# A Nanobody Against a DUF2461 Domain-Containing Protein: Changes at the Interface

## Starting design

The target is a DUF2461 domain-containing protein from Eubacteriales; the sequence shown may be only one domain of it. The binder is a nanobody of 120 residues. All structures and outcomes here are computed, and none has been measured in a laboratory.

Target sequence: MNRFTGFNSETNDFLVGITFNNNKEWFYEHKKMYDENVHKAITLLANEVYEKMHAYDDNFLEIPKISRINRDLRFSKDKRPYKLSKWFFLRGDGKPDIIYPRPSFYFEISANTWSYGLLFWAKPAGMAKYRQMIEANRAEFENIIKKLKKNKQFLISGEKYKRIYNTDLSEELQDFAQRKELVISSEREYTDTVVYSPELPNFIFEEYKKLYPLYKFLLRGSLNE

Starting binder sequence: QVQLQESGGGLVQAGGSLRLSCAASGSGFFIHRQGWYRQAPGKQRELVAHSTRLGGKIYADSVKGRFTISRDNAKNTVYLQMNSLKPEDTAVYYCNAEGFDEDGGEYSYWGQGTQVTVSS

Backbone model:
Amino acid sequence: MNRFTGFNSETNDFLVGITFNNNKEWFYEHKKMYDENVHKAITLLANEVYEKMHAYDDNFLEIPKISRINRDLRFSKDKRPYKLSKWFFLRGDGKPDIIYPRPSFYFEISANTWSYGLLFWAKPAGMAKYRQMIEANRAEFENIIKKLKKNKQFLISGEKYKRIYNTDLSEELQDFAQRKELVISSEREYTDTVVYSPELPNFIFEEYKKLYPLYKFLLRGSLNE
Amino acid sequence: QVQLQESGGGLVQAGGSLRLSCAASGSGFFIHRQGWYRQAPGKQRELVAHSTRLGGKIYADSVKGRFTISRDNAKNTVYLQMNSLKPEDTAVYYCNAEGFDEDGGEYSYWGQGTQVTVSS
């Protein structure tokens, strides 16, 4: 079985290169570089991280979805043919028009940086359900957030609604309740050498485990209960 | 359904400064990269600078040391501080945002552009 062995200097060289040379001629001259050091590498990473997550929790069934490098140009005035980064989500079969979608773990590799974390956003009715869940489960959610914040590598972000929902939530819980999107993420540079290491899948898995209690809380809204 | 609102362009003498602003708004998306391109008459649109969500940056060589990009994630807004402006910087500056939708697809949005004119 093929194993992830690390990204390498050609990974970033390609991503910088496609940023400044976004055309078919340059891409095909560097296709082997892309295939081996970007596409194959992130695919192996995604599969190994998924296997670790599923071994950790038998109910974690969010198979990887890996981005395509090609942009869809059919209806775009932006004729750049290629994306500037490569990513995967762990969220298996995503369905359009879902009011409360499943939360997603992600990993992205870009020119000069790489990042990972947990993403959640829903349509307005789904975000209302999310707020209701926080209000109904305050002590549990407070404990989840307290433990999460011990991890200083994570930034909590996401745009907030302007409307202030009238509640007696603490300031900390209100901050979460007001979000239109919830993003828990860490961004690293290529000077963080784990990116070059066969240990990256385990590193990412251990980081996702720190987010797992929040993931499980958010997941409840996507289930029939 | 992202809308980009640019501001801050104008006319300035060589050696002067301008600060561009681009706010992104809309719902059902996660913006992971935002930045600036420019297009001078008769030239192709070129990247000036991008910022990732957590502050990773890339600059075109022609602007390094003179331009600084920054990002406010709470407002989904990026800023371009342009110092030591040269006539060669004269162009229409376009805001660009790239984000994920809830299906994991990527989308790219552009502002209408703001003119920067640097007189000698």

Residues are numbered sequentially along each chain as shown, not by an antibody scheme.

The starting design meets the target with all three of its CDR loops. In CDR1, the binder's Phe30 lies against the target's Leu119, Trp121 and Val183, while His32 and Arg33 engage Glu108, Arg33 through a salt bridge. In CDR2, Thr52 hydrogen-bonds to the target's Glu187, as do the backbones of Gly55 and Gly56. Arg53 pairs with Glu181, Leu54 covers Leu155, Ser185, Ser186 and Glu187, and Ile58 meets Val16 and Phe20. In CDR3, Glu98 forms a salt bridge with Arg80, Phe100 rests on Trp87 and Phe89, Glu102 lies beside Trp121, and Ser108 hydrogen-bonds to Asp78 and Arg80. This design is the first running best.

## Candidate 1: Ser108Trp

Put simply, Ser108Trp is predicted to make this binder stick to the target much less tightly, so the starting design remains the running best. Ser108, in CDR3, hydrogen-bonds to the target's Asp78 and Arg80. Trp108 instead packs against Arg71, Arg80 and Leu84, and the binder's Glu98 loses its salt bridge with Arg80. The likely reason is that a large, mostly nonpolar ring replaces a small polar group in a charged pocket.

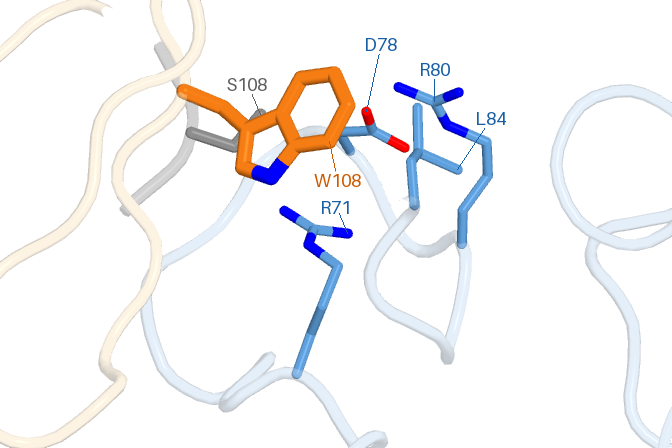
Close-up of Ser108Trp, with the old side chain in gray, the new one in orange and the target's Arg71, Asp78, Arg80 and Leu84 in blue. Here and below, any dashes link polar atoms that lie close in one sampled model; a bond that most other predictions lack is treated as absent in the text.

## Candidate 2: Thr52Val with Glu102Leu

Per the model, binding after Thr52Val and Glu102Leu together, relative to the running best, moves downward, and neither change is carried forward. In CDR2, Val52 gives up the hydrogen bond from Thr52 to the target's Glu187 and touches Thr113 instead. In CDR3, Leu102 gains neighbors in Ile98 and Lys123 and keeps Trp121, but the backbone hydrogen bond to Arg91 is gone. Arg53 also loses its hydrogen bond to Ser157. Valine cannot replace threonine's hydrogen bond, which may account for the loss, but the pair alone cannot show which change is responsible.

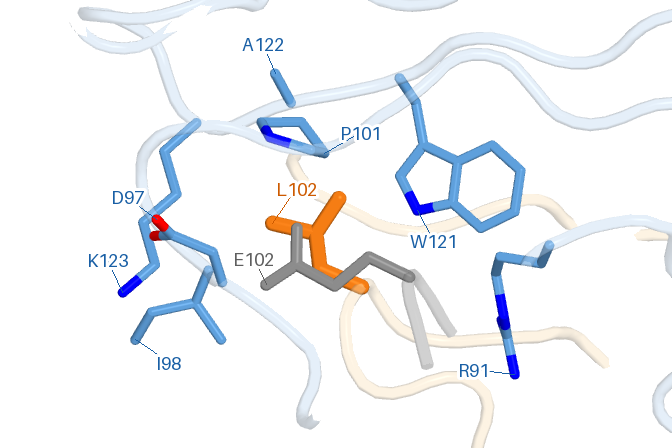
Close-up of Glu102Leu, with the target's Arg91, Asp97, Ile98, Pro101, Trp121, Ala122 and Lys123.

## Candidate 3: Leu54Ile

Incorporating Leu54Ile is predicted to reduce affinity, and the running best is unchanged. Leu54, in CDR2, covers the target's Leu155, Ser185, Ser186 and Glu187; Ile54 keeps all of these except Ser186. The two side chains are equally greasy and equal in size, so the difference probably lies in shape: isoleucine branches right next to the backbone.

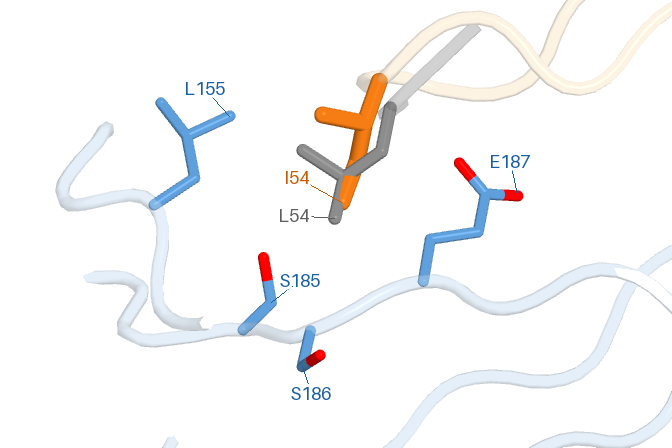
Close-up of Leu54Ile, with the target's Leu155, Ser185, Ser186 and Glu187.

## Candidate 4: Phe100Ile

Phe100Ile, when placed in the running best, is predicted to shift binding to the target unfavorably, and Phe100 stays. This CDR3 residue sits on the target's Trp87 and Phe89, and Ile100 still reaches both. With the list of partners unchanged, the probable cost is the loss of an aromatic ring facing two aromatic residues.

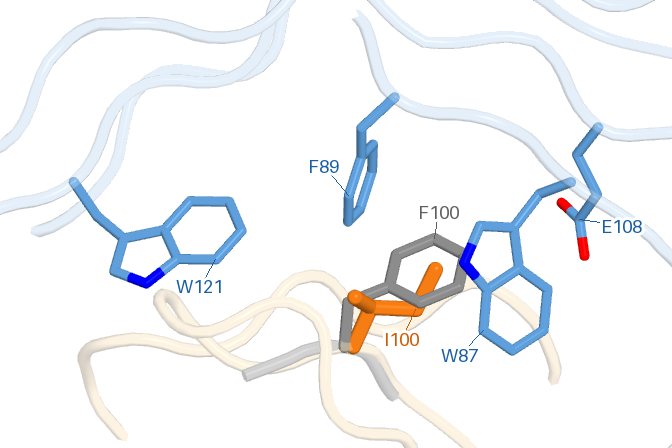
Close-up of Phe100Ile, with the target's Trp87, Phe89, Glu108 and Trp121.

## Candidate 5: Gly56Tyr

If Gly56Tyr were made, binding of this binder to the target would probably be compromised, according to the prediction, so Gly56 is retained. Tyr56 gains contact with the target's Thr113, Glu187 and Glu189. In exchange, the backbone hydrogen bonds from both Gly55 and Gly56 to Glu187 disappear, and Leu54 loses Ser185. A plausible reading is that the bulky side chain disturbs a stretch of CDR2 that binds through its backbone.

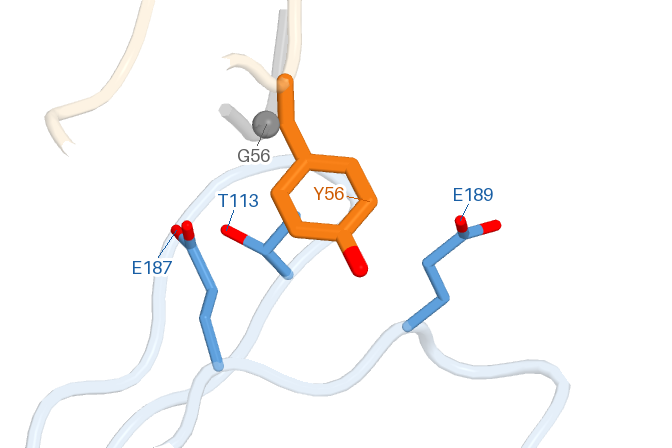
Close-up of Gly56Tyr, with the target's Thr113, Glu187 and Glu189.

## Candidate 6: Glu102Leu

Put simply, Glu102Leu alone is predicted to make this binder stick to the target more tightly, and it becomes part of the new running best. Leu102 keeps the backbone hydrogen bond to the target's Arg91 and the contact with Trp121, and adds Ile98, Pro101 and Lys123. The only listed loss is Glu106's contact with Lys83. Leucine probably suits this largely nonpolar patch better than a charged glutamate does. The result also suggests that Thr52Val was the costly half of candidate 2.

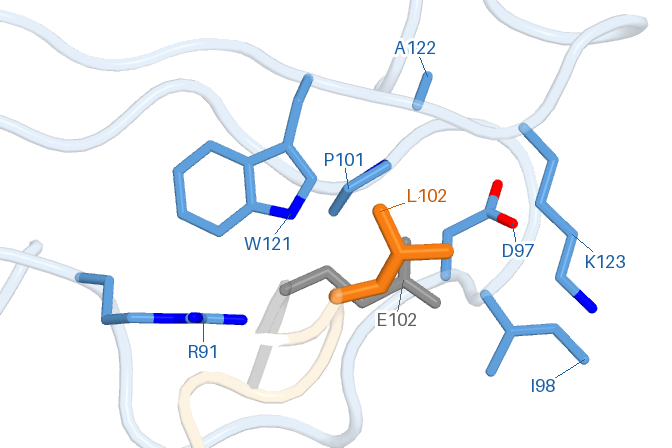
Close-up of Glu102Leu on its own, with the target's Arg91, Asp97, Ile98, Pro101, Trp121, Ala122 and Lys123.

## Candidate 7: Ser27Phe

Per the model, binding after Ser27Phe, relative to the running best, moves neither up nor down to any clear degree, and the change is not kept. Ser27, in CDR1, has only marginal contact with the target's Pro124. Phe27 packs against Pro124, Tyr161 and Lys180. The contacts do not explain why this added surface brings no predicted gain.

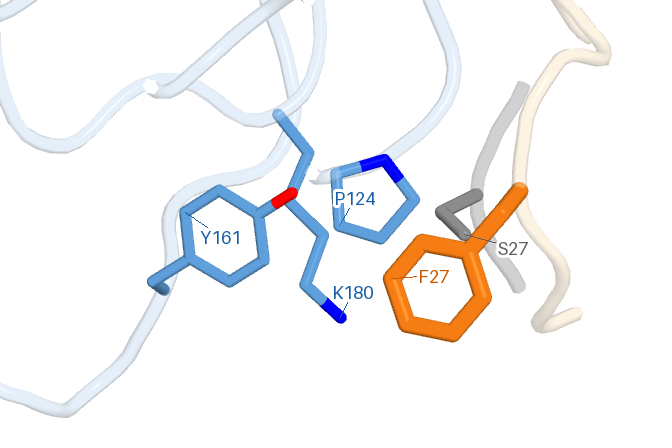
Close-up of Ser27Phe, with the target's Pro124, Tyr161 and Lys180.

## Candidate 8: Leu54Gly

Incorporating Leu54Gly is predicted to leave affinity about where it was, and Leu54 stays in the running best. Glycine removes the whole side chain, and with it the packing on the target's Leu155, Ser185, Ser186 and Glu187. What appears instead is a backbone hydrogen bond to Glu187. That bond may offset the lost packing, though the contacts alone do not settle it.

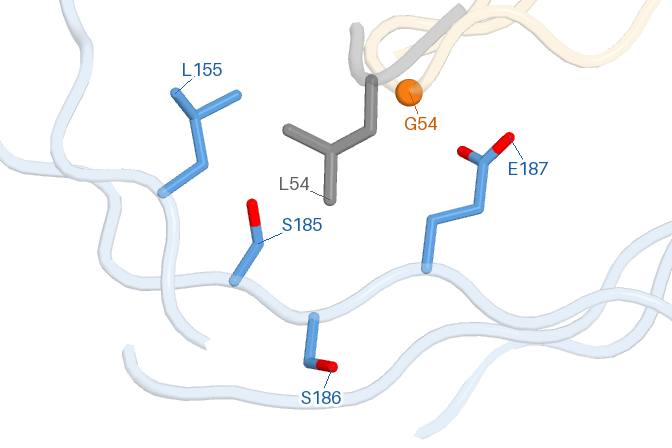
Close-up of Leu54Gly, with the target's Leu155, Ser185, Ser186 and Glu187.

## Candidate 9: Leu54Thr

Leu54Thr, when placed in the running best, is predicted to shift binding to the target unfavorably, and by a large margin; it is set aside. Thr54 touches only the target's Glu187, while Asp103 elsewhere gains a backbone hydrogen bond to Arg91. Lost packing cannot be the full reason, since glycine loses it too and holds level. Threonine does share with isoleucine a branch next to the backbone, which may be what this position resists.

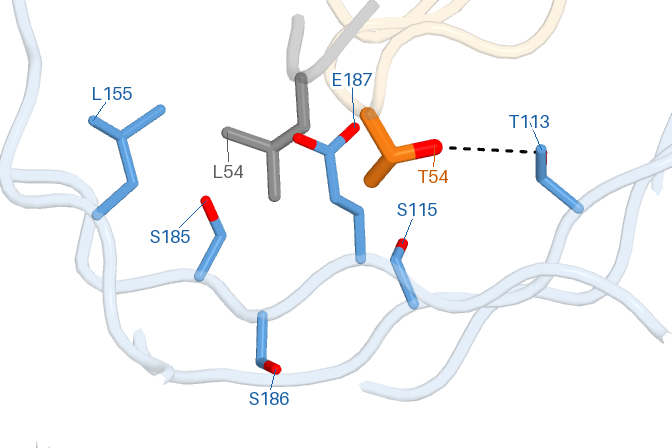
Close-up of Leu54Thr, with the target's Thr113, Ser115, Leu155, Ser185, Ser186 and Glu187.

## Candidate 10: Phe100Leu

If Phe100Leu were made, binding of this binder to the target would probably be compromised, the model indicates, and the running best stands. In that design Phe100 touches the target's Trp87, Phe89 and Trp121; Leu100 keeps only Phe89. The binder's Asn76 also loses a hydrogen bond to Glu159. As with isoleucine, a nonpolar side chain without a ring seems a poor substitute among aromatic neighbors.

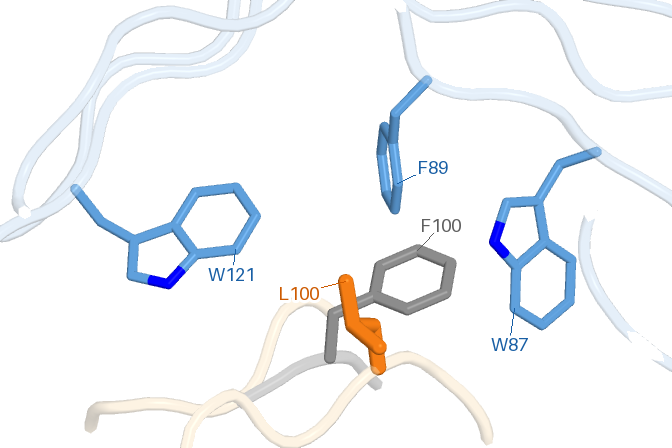
Close-up of Phe100Leu, with the target's Trp87, Phe89 and Trp121.

## Candidate 11: Phe100Trp with Leu102Tyr

Put simply, Phe100Trp and Leu102Tyr together are predicted to make this binder stick to the target more tightly, and both enter the new running best. Trp100 keeps the target's Trp87 and Phe89, gives up Trp121, and adds Tyr106, Glu108 and Leu119. Tyr102 keeps the backbone hydrogen bond to Arg91 and the contacts with Pro101 and Trp121, trading Ile98 and Lys123 for Ala122. The larger aromatic ring at position 100 plausibly helps, but the two contributions are not separated here.

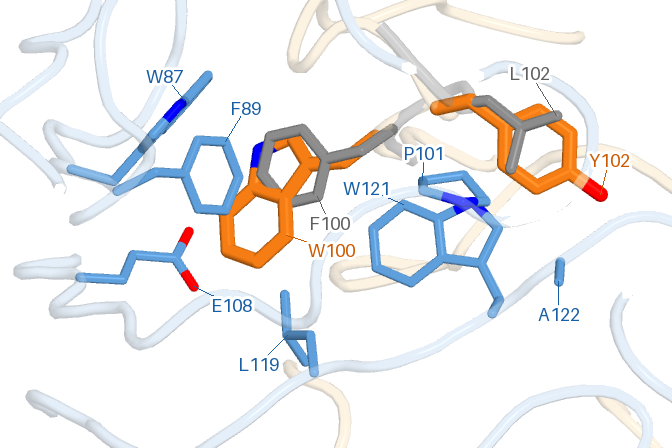
Close-up of Phe100Trp and Leu102Tyr, with the target's Trp87, Phe89, Pro101, Glu108, Leu119, Trp121 and Ala122.

## Candidate 12: Ser108Leu

Per the model, binding after Ser108Leu, relative to the running best, moves downward, and Ser108 is kept. The hydrogen bonds to the target's Asp78 and Arg80 vanish, and Leu108 packs on Arg71. The binder's Glu98 switches its salt bridge from Arg80 to Arg71 and moves away from the like charge of Asp78. Even so, a nonpolar side chain probably cannot repay the lost polar contacts.

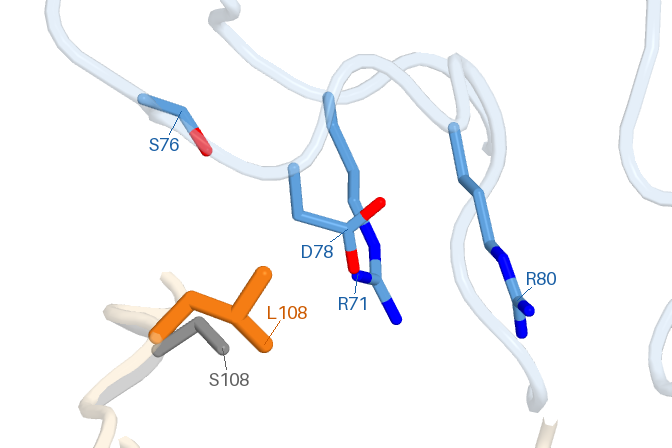
Close-up of Ser108Leu, with the target's Arg71, Ser76, Asp78 and Arg80.

## Candidate 13: Gly55Ile

Incorporating Gly55Ile is predicted not to alter affinity appreciably, and the running best keeps Gly55. Ile55 retains the backbone hydrogen bond to the target's Glu187 and packs on Thr113, Glu187, Arg188 and Glu189. Glu98 and Glu106 each gain a salt bridge with Arg71. Against this, Arg53 loses its salt bridge with Glu181, and Leu54 loses Ser185 and Ser186. Gains and losses may roughly cancel.

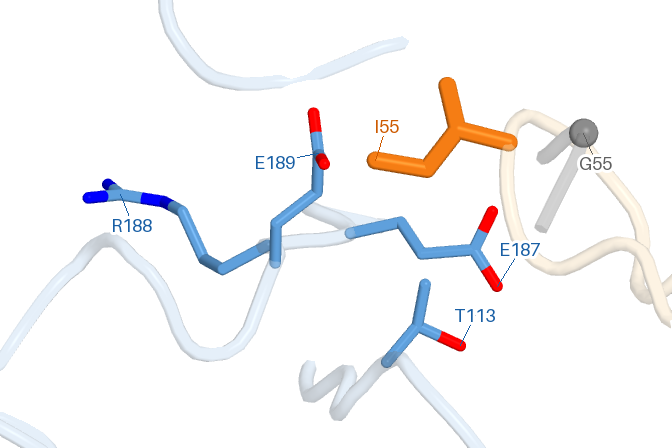
Close-up of Gly55Ile, with the target's Thr113, Glu187, Arg188 and Glu189.

## Candidate 14: Leu54Asn with Tyr102Leu

Leu54Asn and Tyr102Leu, when placed together in the running best, are predicted to leave binding to the target about where it was, and neither is carried forward. Asn54 swaps some packing for hydrogen bonds to the target's Ser185, while Gly55 loses its backbone bond to Glu187. Leu102 keeps Arg91, Pro101 and Trp121 but not Ala122. Polar asparagine can plausibly satisfy a serine, yet either change could be masking the other.

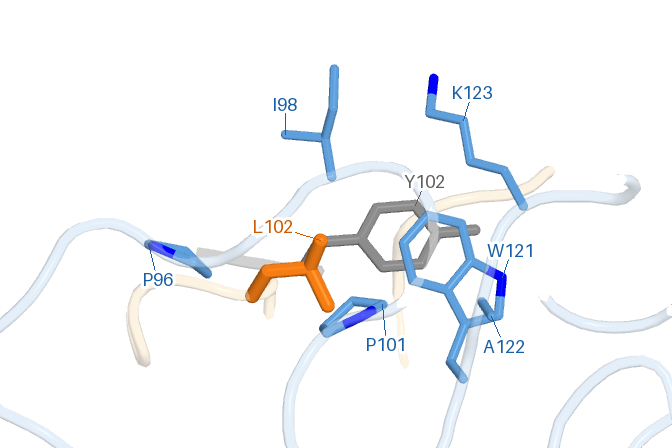
Close-up of Tyr102Leu, with the target's Pro96, Ile98, Pro101, Trp121, Ala122 and Lys123.

## Candidate 15: Thr52Asn with Trp100Met

If Thr52Asn and Trp100Met were made, binding of this binder to the target would probably be badly compromised, by the model's estimate, and the running best is unchanged. Asn52 keeps the hydrogen bond to the target's Glu187 and adds one to Thr113. Met100 holds Trp87 and Phe89 but loses Tyr106, Glu108 and Leu119. The loss of the large aromatic ring is the likelier cause, though the pair does not prove it.

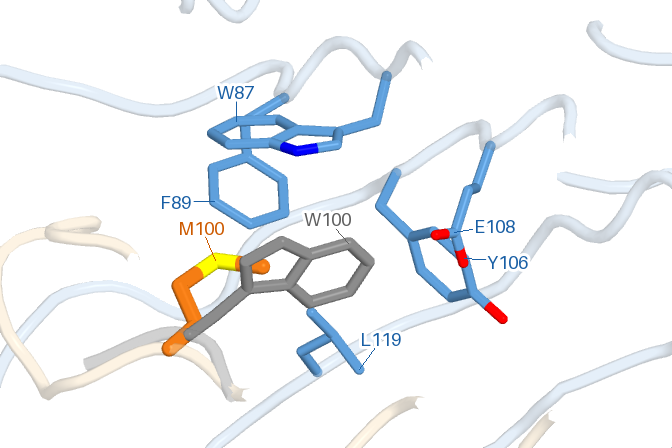
Close-up of Trp100Met, with the target's Trp87, Phe89, Tyr106, Glu108 and Leu119.

## Final design

The overall best is the design from candidate 11, which differs from the start by Phe100Trp and Glu102Tyr. It is predicted to bind far more tightly than the starting design, and its modelled interface is a confident one.

Final binder sequence: QVQLQESGGGLVQAGGSLRLSCAASGSGFFIHRQGWYRQAPGKQRELVAHSTRLGGKIYADSVKGRFTISRDNAKNTVYLQMNSLKPEDTAVYYCNAEGWDYDGGEYSYWGQGTQVTVSS

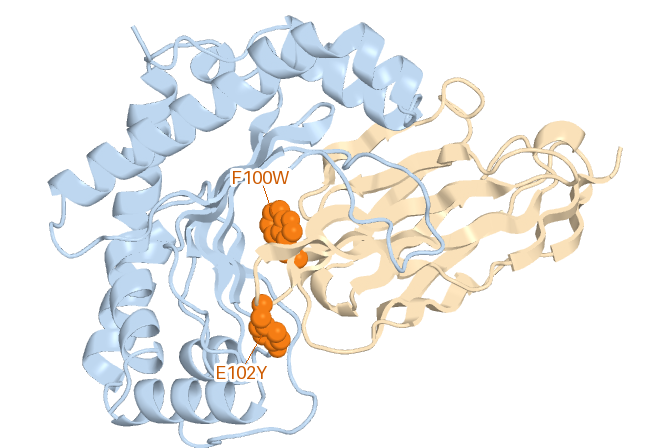
The whole final complex, with the target in pale blue, the binder in pale orange and the side chains that differ from the start as orange spheres.

## What this target wants from a binder

The predictions favor a large aromatic side chain at position 100, facing the target's Trp87 and Phe89. Isoleucine and leucine both cost binding there, and methionine appears in a much weaker pair. Tryptophan appears in the best design, although it arrives together with Tyr102.

At position 102, beside the target's Pro101 and Trp121, they favor an uncharged side chain with nonpolar surface. Leucine improves on glutamate by itself; tyrosine's own share is not isolated.

Position 108 calls for a small polar residue near Asp78 and Arg80, and bulky nonpolar replacements are best avoided. Position 52 seems to need a side chain that can hydrogen-bond to Glu187, with valine the probable weak point in its pair.

Position 54 is less clear. Leucine works, glycine holds level, and asparagine does so within a pair, while isoleucine and threonine, both branched next to the backbone, lose. In the neighboring glycines, tyrosine at 56 is harmful, whereas isoleucine at 55 is tolerated. Extra contact alone is no guide: Phe27 adds plenty without any predicted benefit.